The target was a DUF2294 family protein from Sulfolobaceae.

Target sequence: MKLILNAIEELSSSIIEWYGNYVKKIVVGGKSFSDKRENEEVIYLLVLDKVSKISIFSRGEIFLFFYNKLLKSKTIDQFKSKYGSLPKILGIVLSPKELEYEIPLVDYVMKNGYVLFDREVEENG

Starting binder sequence: SALSFEELVEKLKKEYPEVIEEHFDELKKQFDELVKKYGPEAAEVIIVLVVKTIYFKEKYGFP

Backbone model:
């Protein structure tokens, strides 16, 4: 079982619980998901409706709040026991319109990342 | 409200000092162009993402 995936799923569940329908998509990228190296930095792209008016730094504080909740979990205890460090998660929080800026890192994650949640898929059954 | 470029750089230096040191003039030019094209709030978001892109590329060999 991949400990990093468990951590990411727990983080994502907390975010979805808090923001509900505003969560449009969650995509996770980086070599930790394409390679079997769980101790490298993971890129966590959160597509969250109605954040365009909130500064990018304030969005970082929002992400940090959920990361700090994750740090208190049993999953993180297991991760620290195995790797001797906390998981390194680079949180990027954008509105749907901000995906249109064609930023290379964002485009890379969107094209090659692991999709954890997609509101359009979840709503079309 | 949107940060000036100088304020933005001061915040970014805390996490990305090497990126800021190496790319300052290019980032300033890009920021000024982005303010004209998209406005200051969008320019701030885009520059932060550009800095993160440079960081990830240099650290992990991101194509």
């Amino acid at each position: 079982m991949k400990l990093i995936l468990n951590a990411i799923e727990e983080l994502s569940s907390s975010i979805i619980e808090w923001y509900g329908n505003y969560v449009k998509k969650i995509v996770v990228g980086g070599k930790s998901f394409s390679d079997k190296r769980e101790n490298e930095e993971v890129i966590y792209l959160l597509v969250l409706d109605k954040v365009s008016k909130i500064s990018i730094f304030s969005r970082g504080e929002i992400f940090l709040f959920f990361y700090n909740k994750l740090l208190k979990s049993k999953t993180i205890d297991q991760f620290k026991s195995k790797y001797g460090s906390l998981p390194k998660i680079l949180g990027i929080v954008l509105s749907p319109k901000e995906l249109e800026y064609e930023i290379p890192l964002v485009d890379y994650v969107m094209k090659n990342g692991y999709v954890l949640f997609d509101r359009e898929v979840e709503e079309n059954g | 409200s949107a940060l000036s470029f100088e304020e933005l750089v001061e915040k970014l230096k805390k996490e990305y000092p090497e990126v800021i040191e190496e790319h300052f003039d290019e980032l300033k030019k890009q920021f000024d162009e982005l303010v004209k094209k998209y406005g200051p709030e969008a320019a701030e978001v885009i520059i932060v993402l550009v800095v993160k892109t440079i960081y990830f590329k240099e650290k992990y060999g991101f194509p």

All structures and binding effects described here were predicted by computation, and none was measured.

The first variant carried Phe62→Leu in the binder's C-terminal loop, where phenylalanine had rested against target Pro104, Leu105 and Tyr108. The predicted effect on binding was about neutral, and the starting design remained the parent sequence. Leucine reached only Tyr108, which suggested that the ring's other contacts were dispensable.

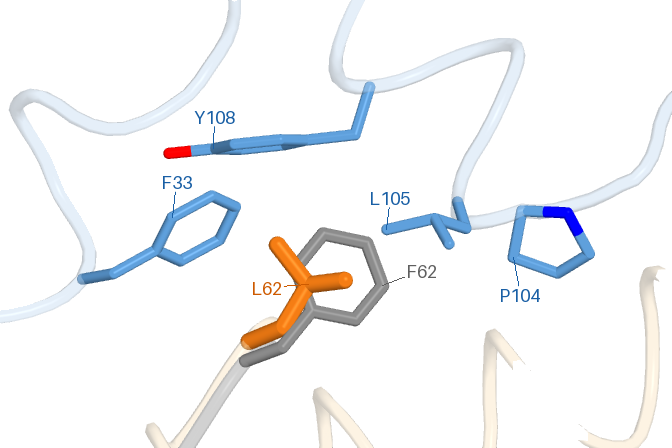
Phe62→Leu near target Phe33, Pro104, Leu105 and Tyr108, with the old side chain in gray, the new one in orange and target residues in blue. Dashes in these pictures mark polar contacts in a single prediction; the description keeps to bonds found in a majority of the models.

Val9→Ala shortened a residue in the binder's first helix that had no steady contact with the target. It appeared to have essentially no effect on predicted binding and was not kept. Alanine made no steady contact either, probably explaining the tolerance, although binder Ile46 picked up target Ile103.

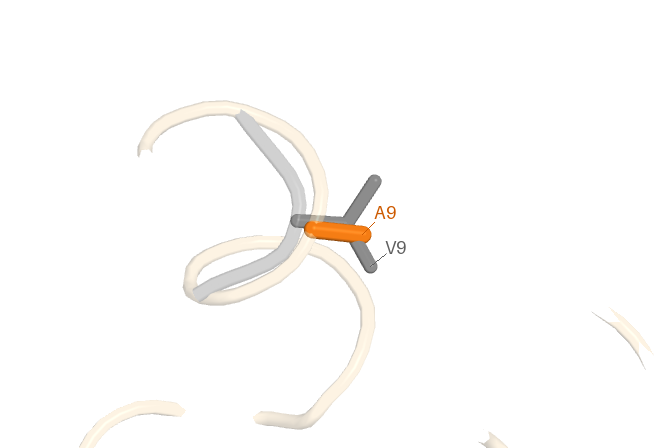
Val9→Ala, with no target residue close enough to be drawn.

Phe56→Leu replaced a ring in the binder's third helix that lay against target Ile43 and Leu105. With this substitution, the binder's modelled interaction was far weaker than that of the parent sequence, which was retained. The variant could not be placed reliably on the target; leucine may have been too small for this hydrophobic patch.

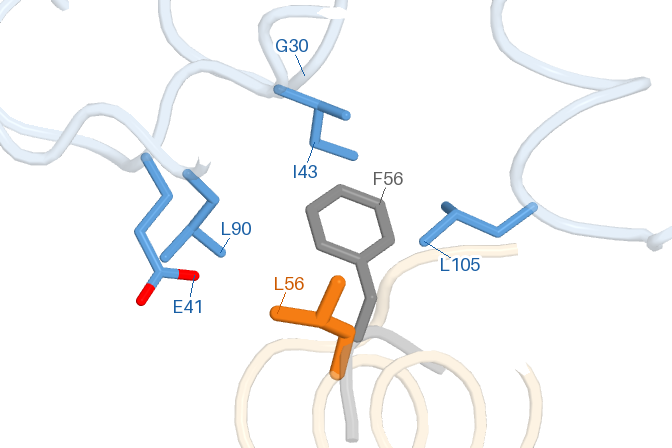
Phe56→Leu with target Gly30, Glu41, Ile43, Leu90 and Leu105.

Lys52→Leu changed a third-helix residue that only grazed target Leu90, Gly91, Ile92 and Leu105. The effect on predicted binding was strongly favorable, and the variant became the parent sequence. Leucine settled against Leu90 and Ile92, while binder Tyr60 lost its hydrogen bond to target Glu41. The gain plausibly came from removing a charge beside a nonpolar surface, where lysine would give up water with little compensation.

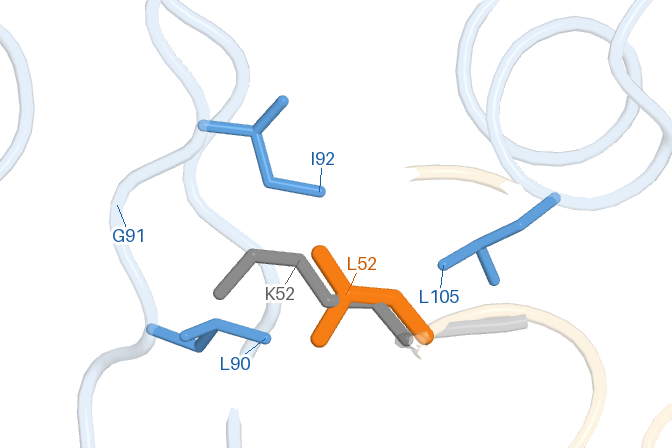
Lys52→Leu beside target Leu90, Gly91, Ile92 and Leu105.

Thr53→Val and Tyr60→Gln were made together in the third helix. The threonine had touched target Pro104 and Leu105 and hydrogen-bonded to the Leu105 backbone, while the tyrosine lay against target Glu40 and Glu41. The pair appeared to impair predicted binding severely and was dropped. Valine, lacking a hydroxyl, kept only the packing against Leu105, and the glutamine made a backbone hydrogen bond with target Lys31. Binder Lys59 lost its salt bridge to target Glu41, though binder Val45 gained target Glu98 and Tyr101. The lost polar contacts may have mattered, but neither substitution could be blamed alone.

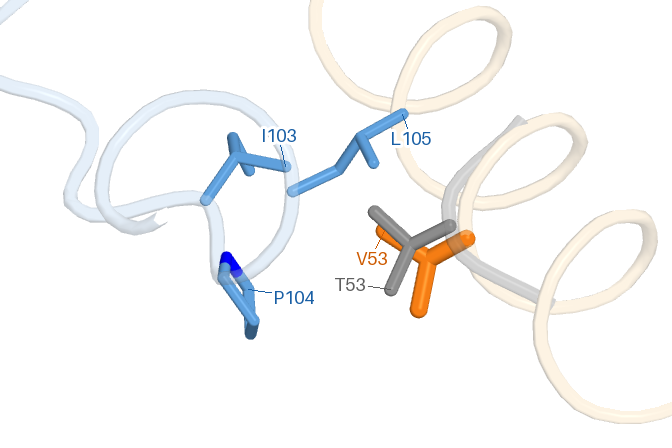
Thr53→Val with target Ile103, Pro104 and Leu105.

Thr53→Phe put an aromatic ring in place of the same threonine, the hydrogen-bond partner of the target's Leu105 backbone. The binder's computed interaction was weaker than that of the parent sequence, so the change was discarded. Phenylalanine still touched target Pro104 and Leu105 but could not supply the hydrogen bond. Binder Tyr38 and Ala42 gained target Tyr101, and binder Val45 gained target Glu98, whereas binder Leu49 and Phe56 lost target Val106 and Leu105, respectively. The bulky ring seemed to have shifted the helix.

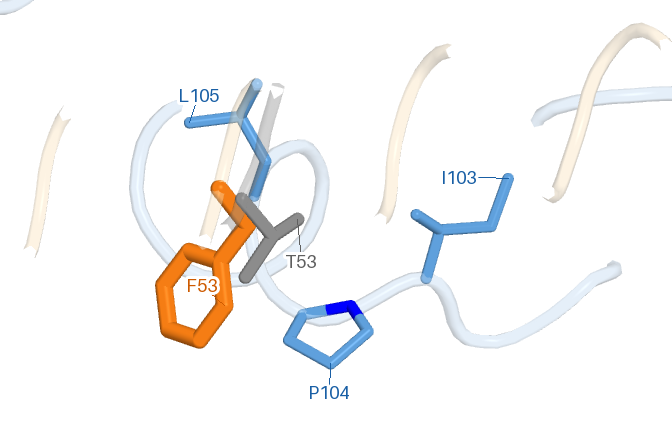
Thr53→Phe with target Ile103, Pro104 and Leu105.

The next variant combined Leu8→Ile, at a first-helix position touching target Phe57, with Glu22→Lys, at a second-helix position without steady target contact. The predicted effect on binding was favorable, and both substitutions entered the parent sequence. Isoleucine stayed against Phe57, and lysine found no lasting partner on the target. Binder Glu44 now lay against target Ile56 and hydrogen-bonded to its backbone, and binder Val45 reached target Glu98. The third helix may have seated better, but the contributions of the two substitutions could not be separated.

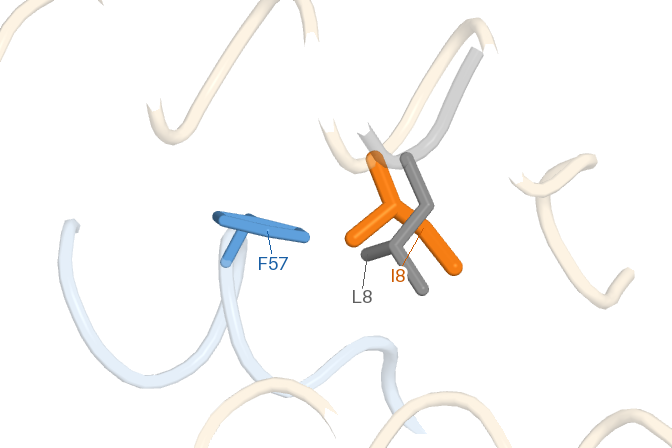
Leu8→Ile next to target Phe57.

Thr53→Ser removed a methyl group from the residue that touched target Pro104 and Leu105 and bonded to the latter's backbone. It appeared to leave predicted binding about unchanged and was not adopted. Serine lost the packing but preserved the hydrogen bond, and binder Tyr38 gained target Tyr101. Set beside the phenylalanine result, this suggested that a small side chain with a hydroxyl mattered more here than nonpolar contact.

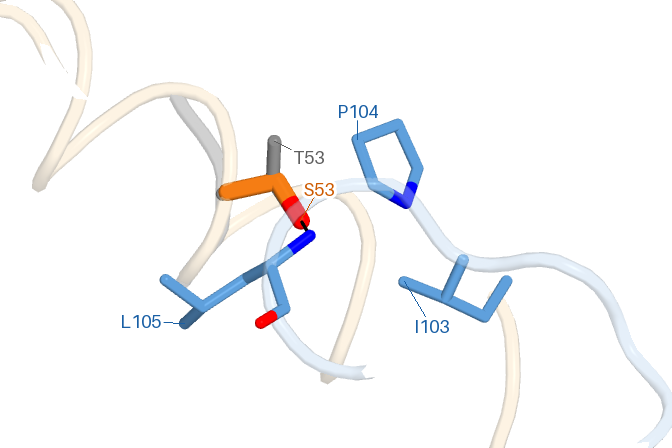
Thr53→Ser with target Ile103, Pro104 and Leu105.

Glu44→His was paired with Thr53→Val in the third helix. The glutamate had lain against target Ser55 and Ile56, hydrogen-bonding to Ser55 and the Ile56 backbone, while the threonine held the backbone of target Leu105. Carrying both substitutions, the binder formed a far weaker predicted interaction than the parent sequence, and neither was kept. No dependable binding arrangement emerged. Disrupting hydrogen bonds at separate points along the helix was a plausible cause, with each substitution's share unknown.

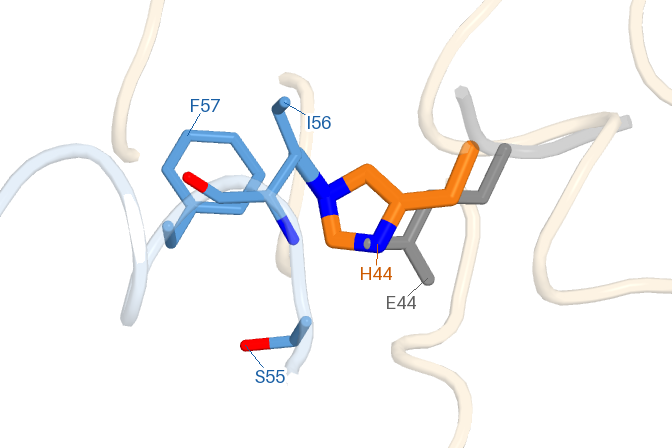
Glu44→His near target Ser55, Ile56 and Phe57.

Tyr55→Lys replaced a third-helix tyrosine that hydrogen-bonded to target Glu41. The computed effect on binding was detrimental, and the tyrosine stayed. Despite its complementary charge, lysine made no steady target contact. Binder Lys59 lost its salt bridge to Glu41, binder Tyr60 lost contact with that same glutamate, and binder Phe62 left target Gly30. The more rigid tyrosine may have helped to organize this end of the interface.

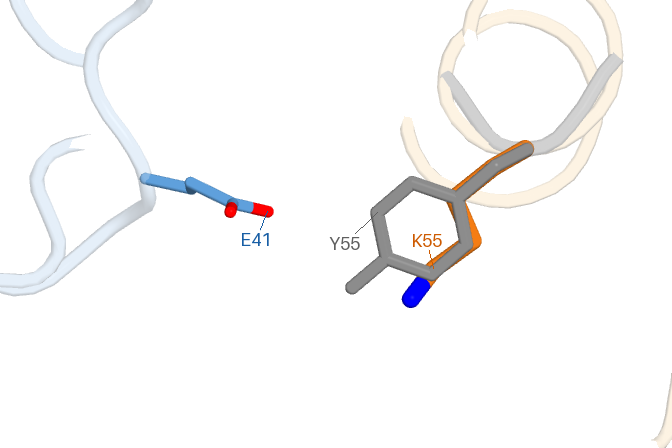
Tyr55→Lys beside target Glu41.

Phe56→Leu was tried again in the current parent sequence, where the ring touched target Glu41, Ile43, Leu90 and Leu105. It appeared to impair modelled binding greatly and was rejected. Leucine retained all those partners except Glu41, but binder Thr53 lost both target Pro104 and its hydrogen bond to the Leu105 backbone. Binder Leu49 also traded target Val106 for Ile92. The ring's size and shape probably held the helix in a position that suited its neighbors.

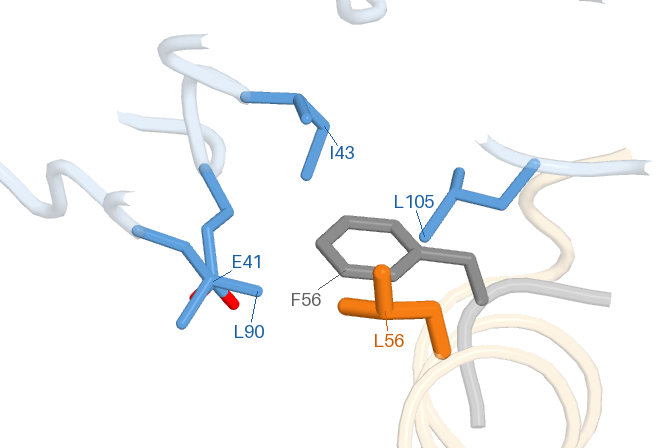
Phe56→Leu with target Glu41, Ile43, Leu90 and Leu105.

Leu49→Ile altered the branching of a residue in the middle of the third helix, nestled against target Leu94, Ile103 and Val106. The resulting interaction was predicted to be far weaker than that of the parent sequence, which stood. Isoleucine kept those contacts and added target Ile56 and Ile92, and binder Ala42 reached target Tyr101. However, binder Thr53 lost target Pro104 and the hydrogen bond to target Leu105, which binder Phe56 also stopped touching. Branching nearer the backbone may have displaced the helix, at a cost the added contacts did not repay.

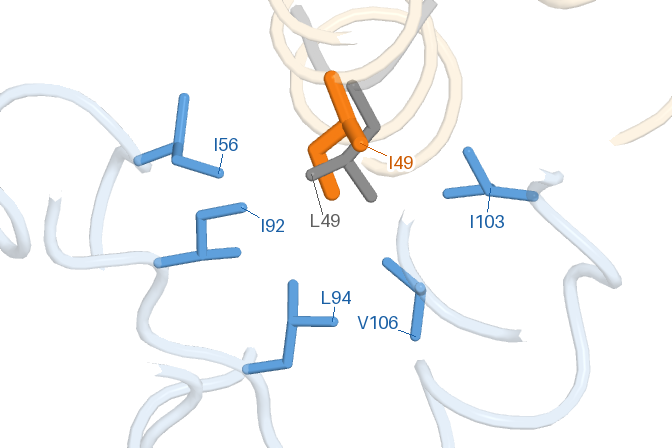
Leu49→Ile among target Ile56, Ile92, Leu94, Ile103 and Val106.

Thr53→Ser and Phe56→Leu together trimmed the threonine at target Pro104 and Leu105 and the ring at target Glu41, Ile43, Leu90 and Leu105. Their effect on predicted binding was strongly detrimental, and they were not carried forward. Serine merely brushed target Ile103 and Leu105, without the hydrogen bond, and leucine kept only Leu90 and Leu105. Some packing was gained elsewhere, but binder Tyr55 and Lys59 lost their polar links to target Glu41. Given the single substitutions, Phe56→Leu was the likelier cause.

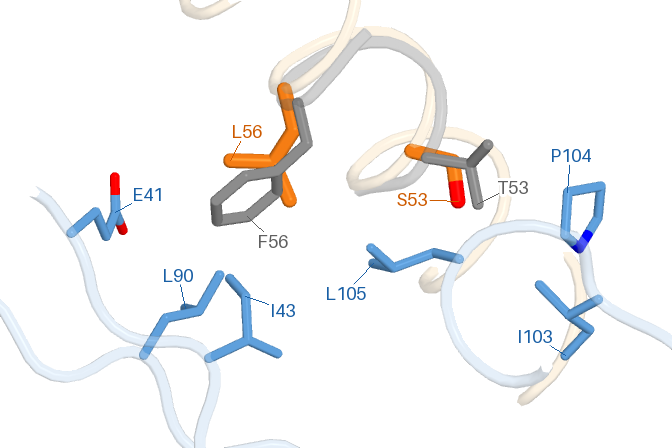
Phe56→Leu and Thr53→Ser with target Glu41, Ile43, Leu90, Ile103, Pro104 and Leu105.

Leu49→Phe enlarged the residue facing target Leu94, Ile103 and Val106, while Tyr55→Thr shortened a hydrogen-bond partner of target Glu41. The combination appeared to impair predicted binding severely and was set aside. The binder's position on the target was too uncertain to assign contacts. Crowding by the new ring and the short reach of threonine were both possible explanations.

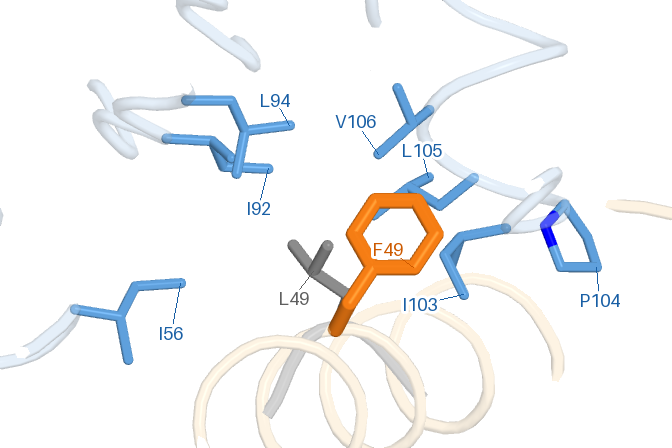
Leu49→Phe, laid onto the parent sequence's pose, with target Ile56, Ile92, Leu94, Ile103, Pro104, Leu105 and Val106.

Val45→Ile and Tyr60→Phe changed opposite ends of the third helix, where valine touched target Ile56 and Glu98, and tyrosine touched target Lys31, Glu40 and Glu41. With both, the binder's modelled interaction was weaker than that of the parent sequence, which was retained. Isoleucine kept Ile56 and exchanged Glu98 for target Tyr101, while phenylalanine scarcely reached Lys31 and Glu41. Binder Lys59 lost its salt bridge, and binder Phe62 moved from target Gly30 and Lys31 to Pro104. The tyrosine hydroxyl may have suited this charged patch, although neither substitution was tested alone.

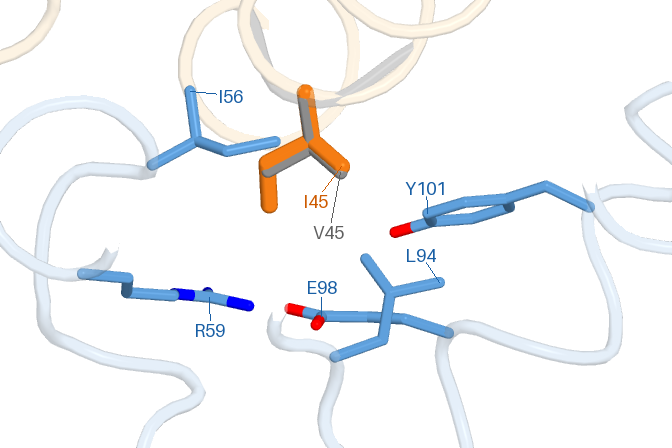
Val45→Ile with target Ile56, Arg59, Leu94, Glu98 and Tyr101.

Ile8→Leu restored the original residue against target Phe57, and Phe56→Gln put an amide where the ring met target Glu41, Ile43, Leu90 and Leu105. The predicted effect on binding was highly detrimental, and the variant was discarded. No reliable complex was obtained. Since earlier designs had docked with leucine at binder position 8, suspicion fell mainly on the polar glutamine in a largely hydrophobic site.

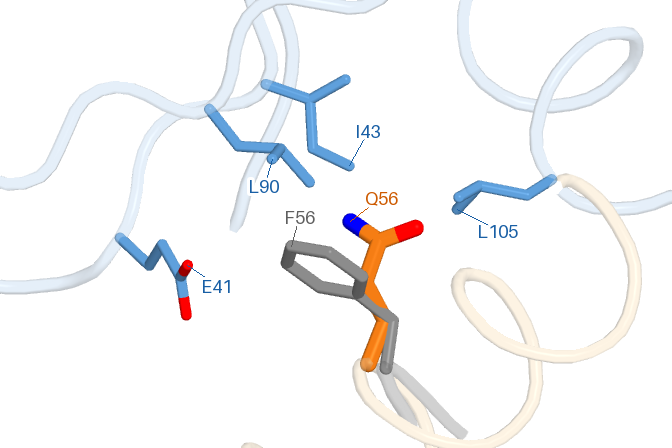
Phe56→Gln, laid onto the parent sequence's pose, with target Glu41, Ile43, Leu90 and Leu105.

Asp32→Glu, at a second-helix position with no steady target contact, was also combined with Phe56→Gln, which removed the ring from the same target patch. The pair appeared to impair computed binding greatly and was not kept. Again the binder had no well-defined placement. The shared glutamine was the likeliest reason, consistent with the cost of replacing this ring with leucine.

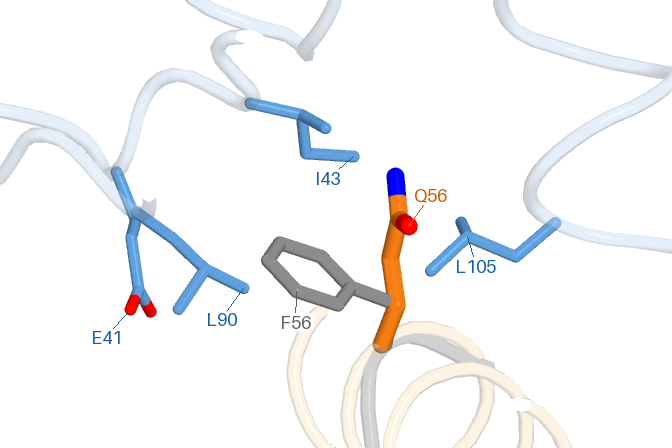
Phe56→Gln in this variant, superimposed on the parent sequence's pose, with target Glu41, Ile43, Leu90 and Leu105.

Leu52→Gln introduced a polar, uncharged side chain where leucine lay against target Leu90 and Ile92. Carrying it, the binder formed a predicted interaction that roughly matched that of the parent sequence, which stayed unchanged. Glutamine kept only Leu90, while binder Leu49 picked up target Ile92 and binder Tyr38 gained target Tyr101. Losses included binder Glu44's bond to the target Ile56 backbone and binder Lys59's salt bridge. This tolerance suggested that the earlier gain at position 52 owed more to removing lysine than to leucine itself.

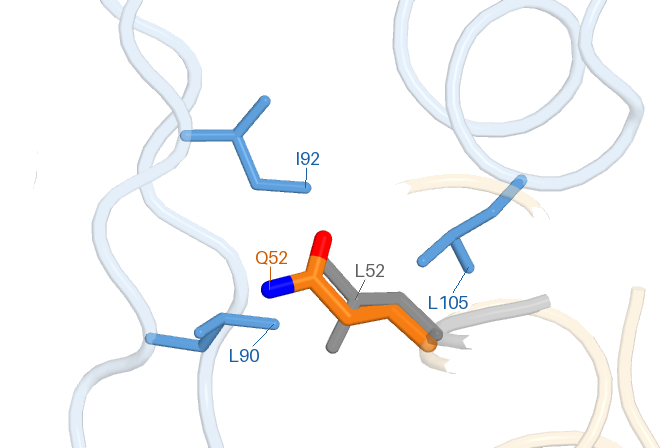
Leu52→Gln beside target Leu90, Ile92 and Leu105.

The best design overall carried Leu8→Ile, Glu22→Lys and Lys52→Leu. It was predicted to bind far better than the starting design, with a confidently modelled interface.

Final binder sequence: SALSFEEIVEKLKKEYPEVIEKHFDELKKQFDELVKKYGPEAAEVIIVLVVLTIYFKEKYGFP

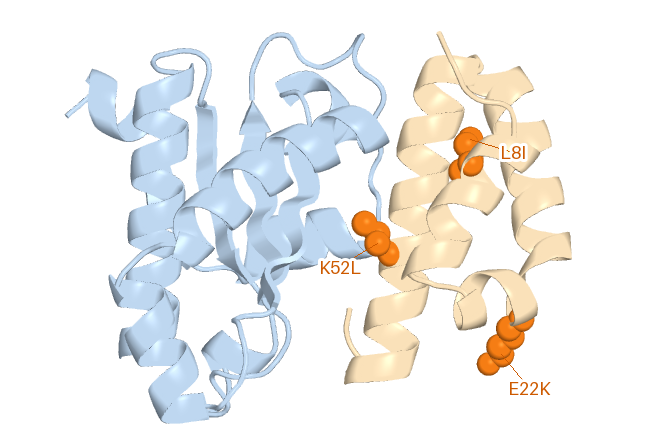
The whole final complex, with the target in pale blue, the binder in pale orange and the side chains that differ from the start as orange spheres.

The predictions favored an interface carried by the binder's third helix. Its hydrophobic center preferred leucine at position 49, against target Leu94, Ile103 and Val106, and phenylalanine at 56, against target Ile43, Leu90 and Leu105. Position 52 did well with an uncharged residue, either leucine or glutamine, and position 53 with threonine or serine, whose hydroxyl could reach the target's Leu105 backbone.

Around that center, the favored design had binder Glu44 hydrogen-bonded to target Ser55 and Ile56, and binder Tyr55, Lys59 and Tyr60 gathered at target Glu41. Binder Leu3, Ile8, Lys11, Leu12 and Val48 covered target Phe57, though most of these were never varied. Binder positions 9 and 62 tolerated the smaller residues tried.

The predictions argued against lysine at 52 or 55, a bulky ring at 53, and even the conservative-looking Leu49→Ile and Phe56→Leu. Extra contacts were no advantage in variants that lost the hydrogen bond to the target's Leu105 backbone.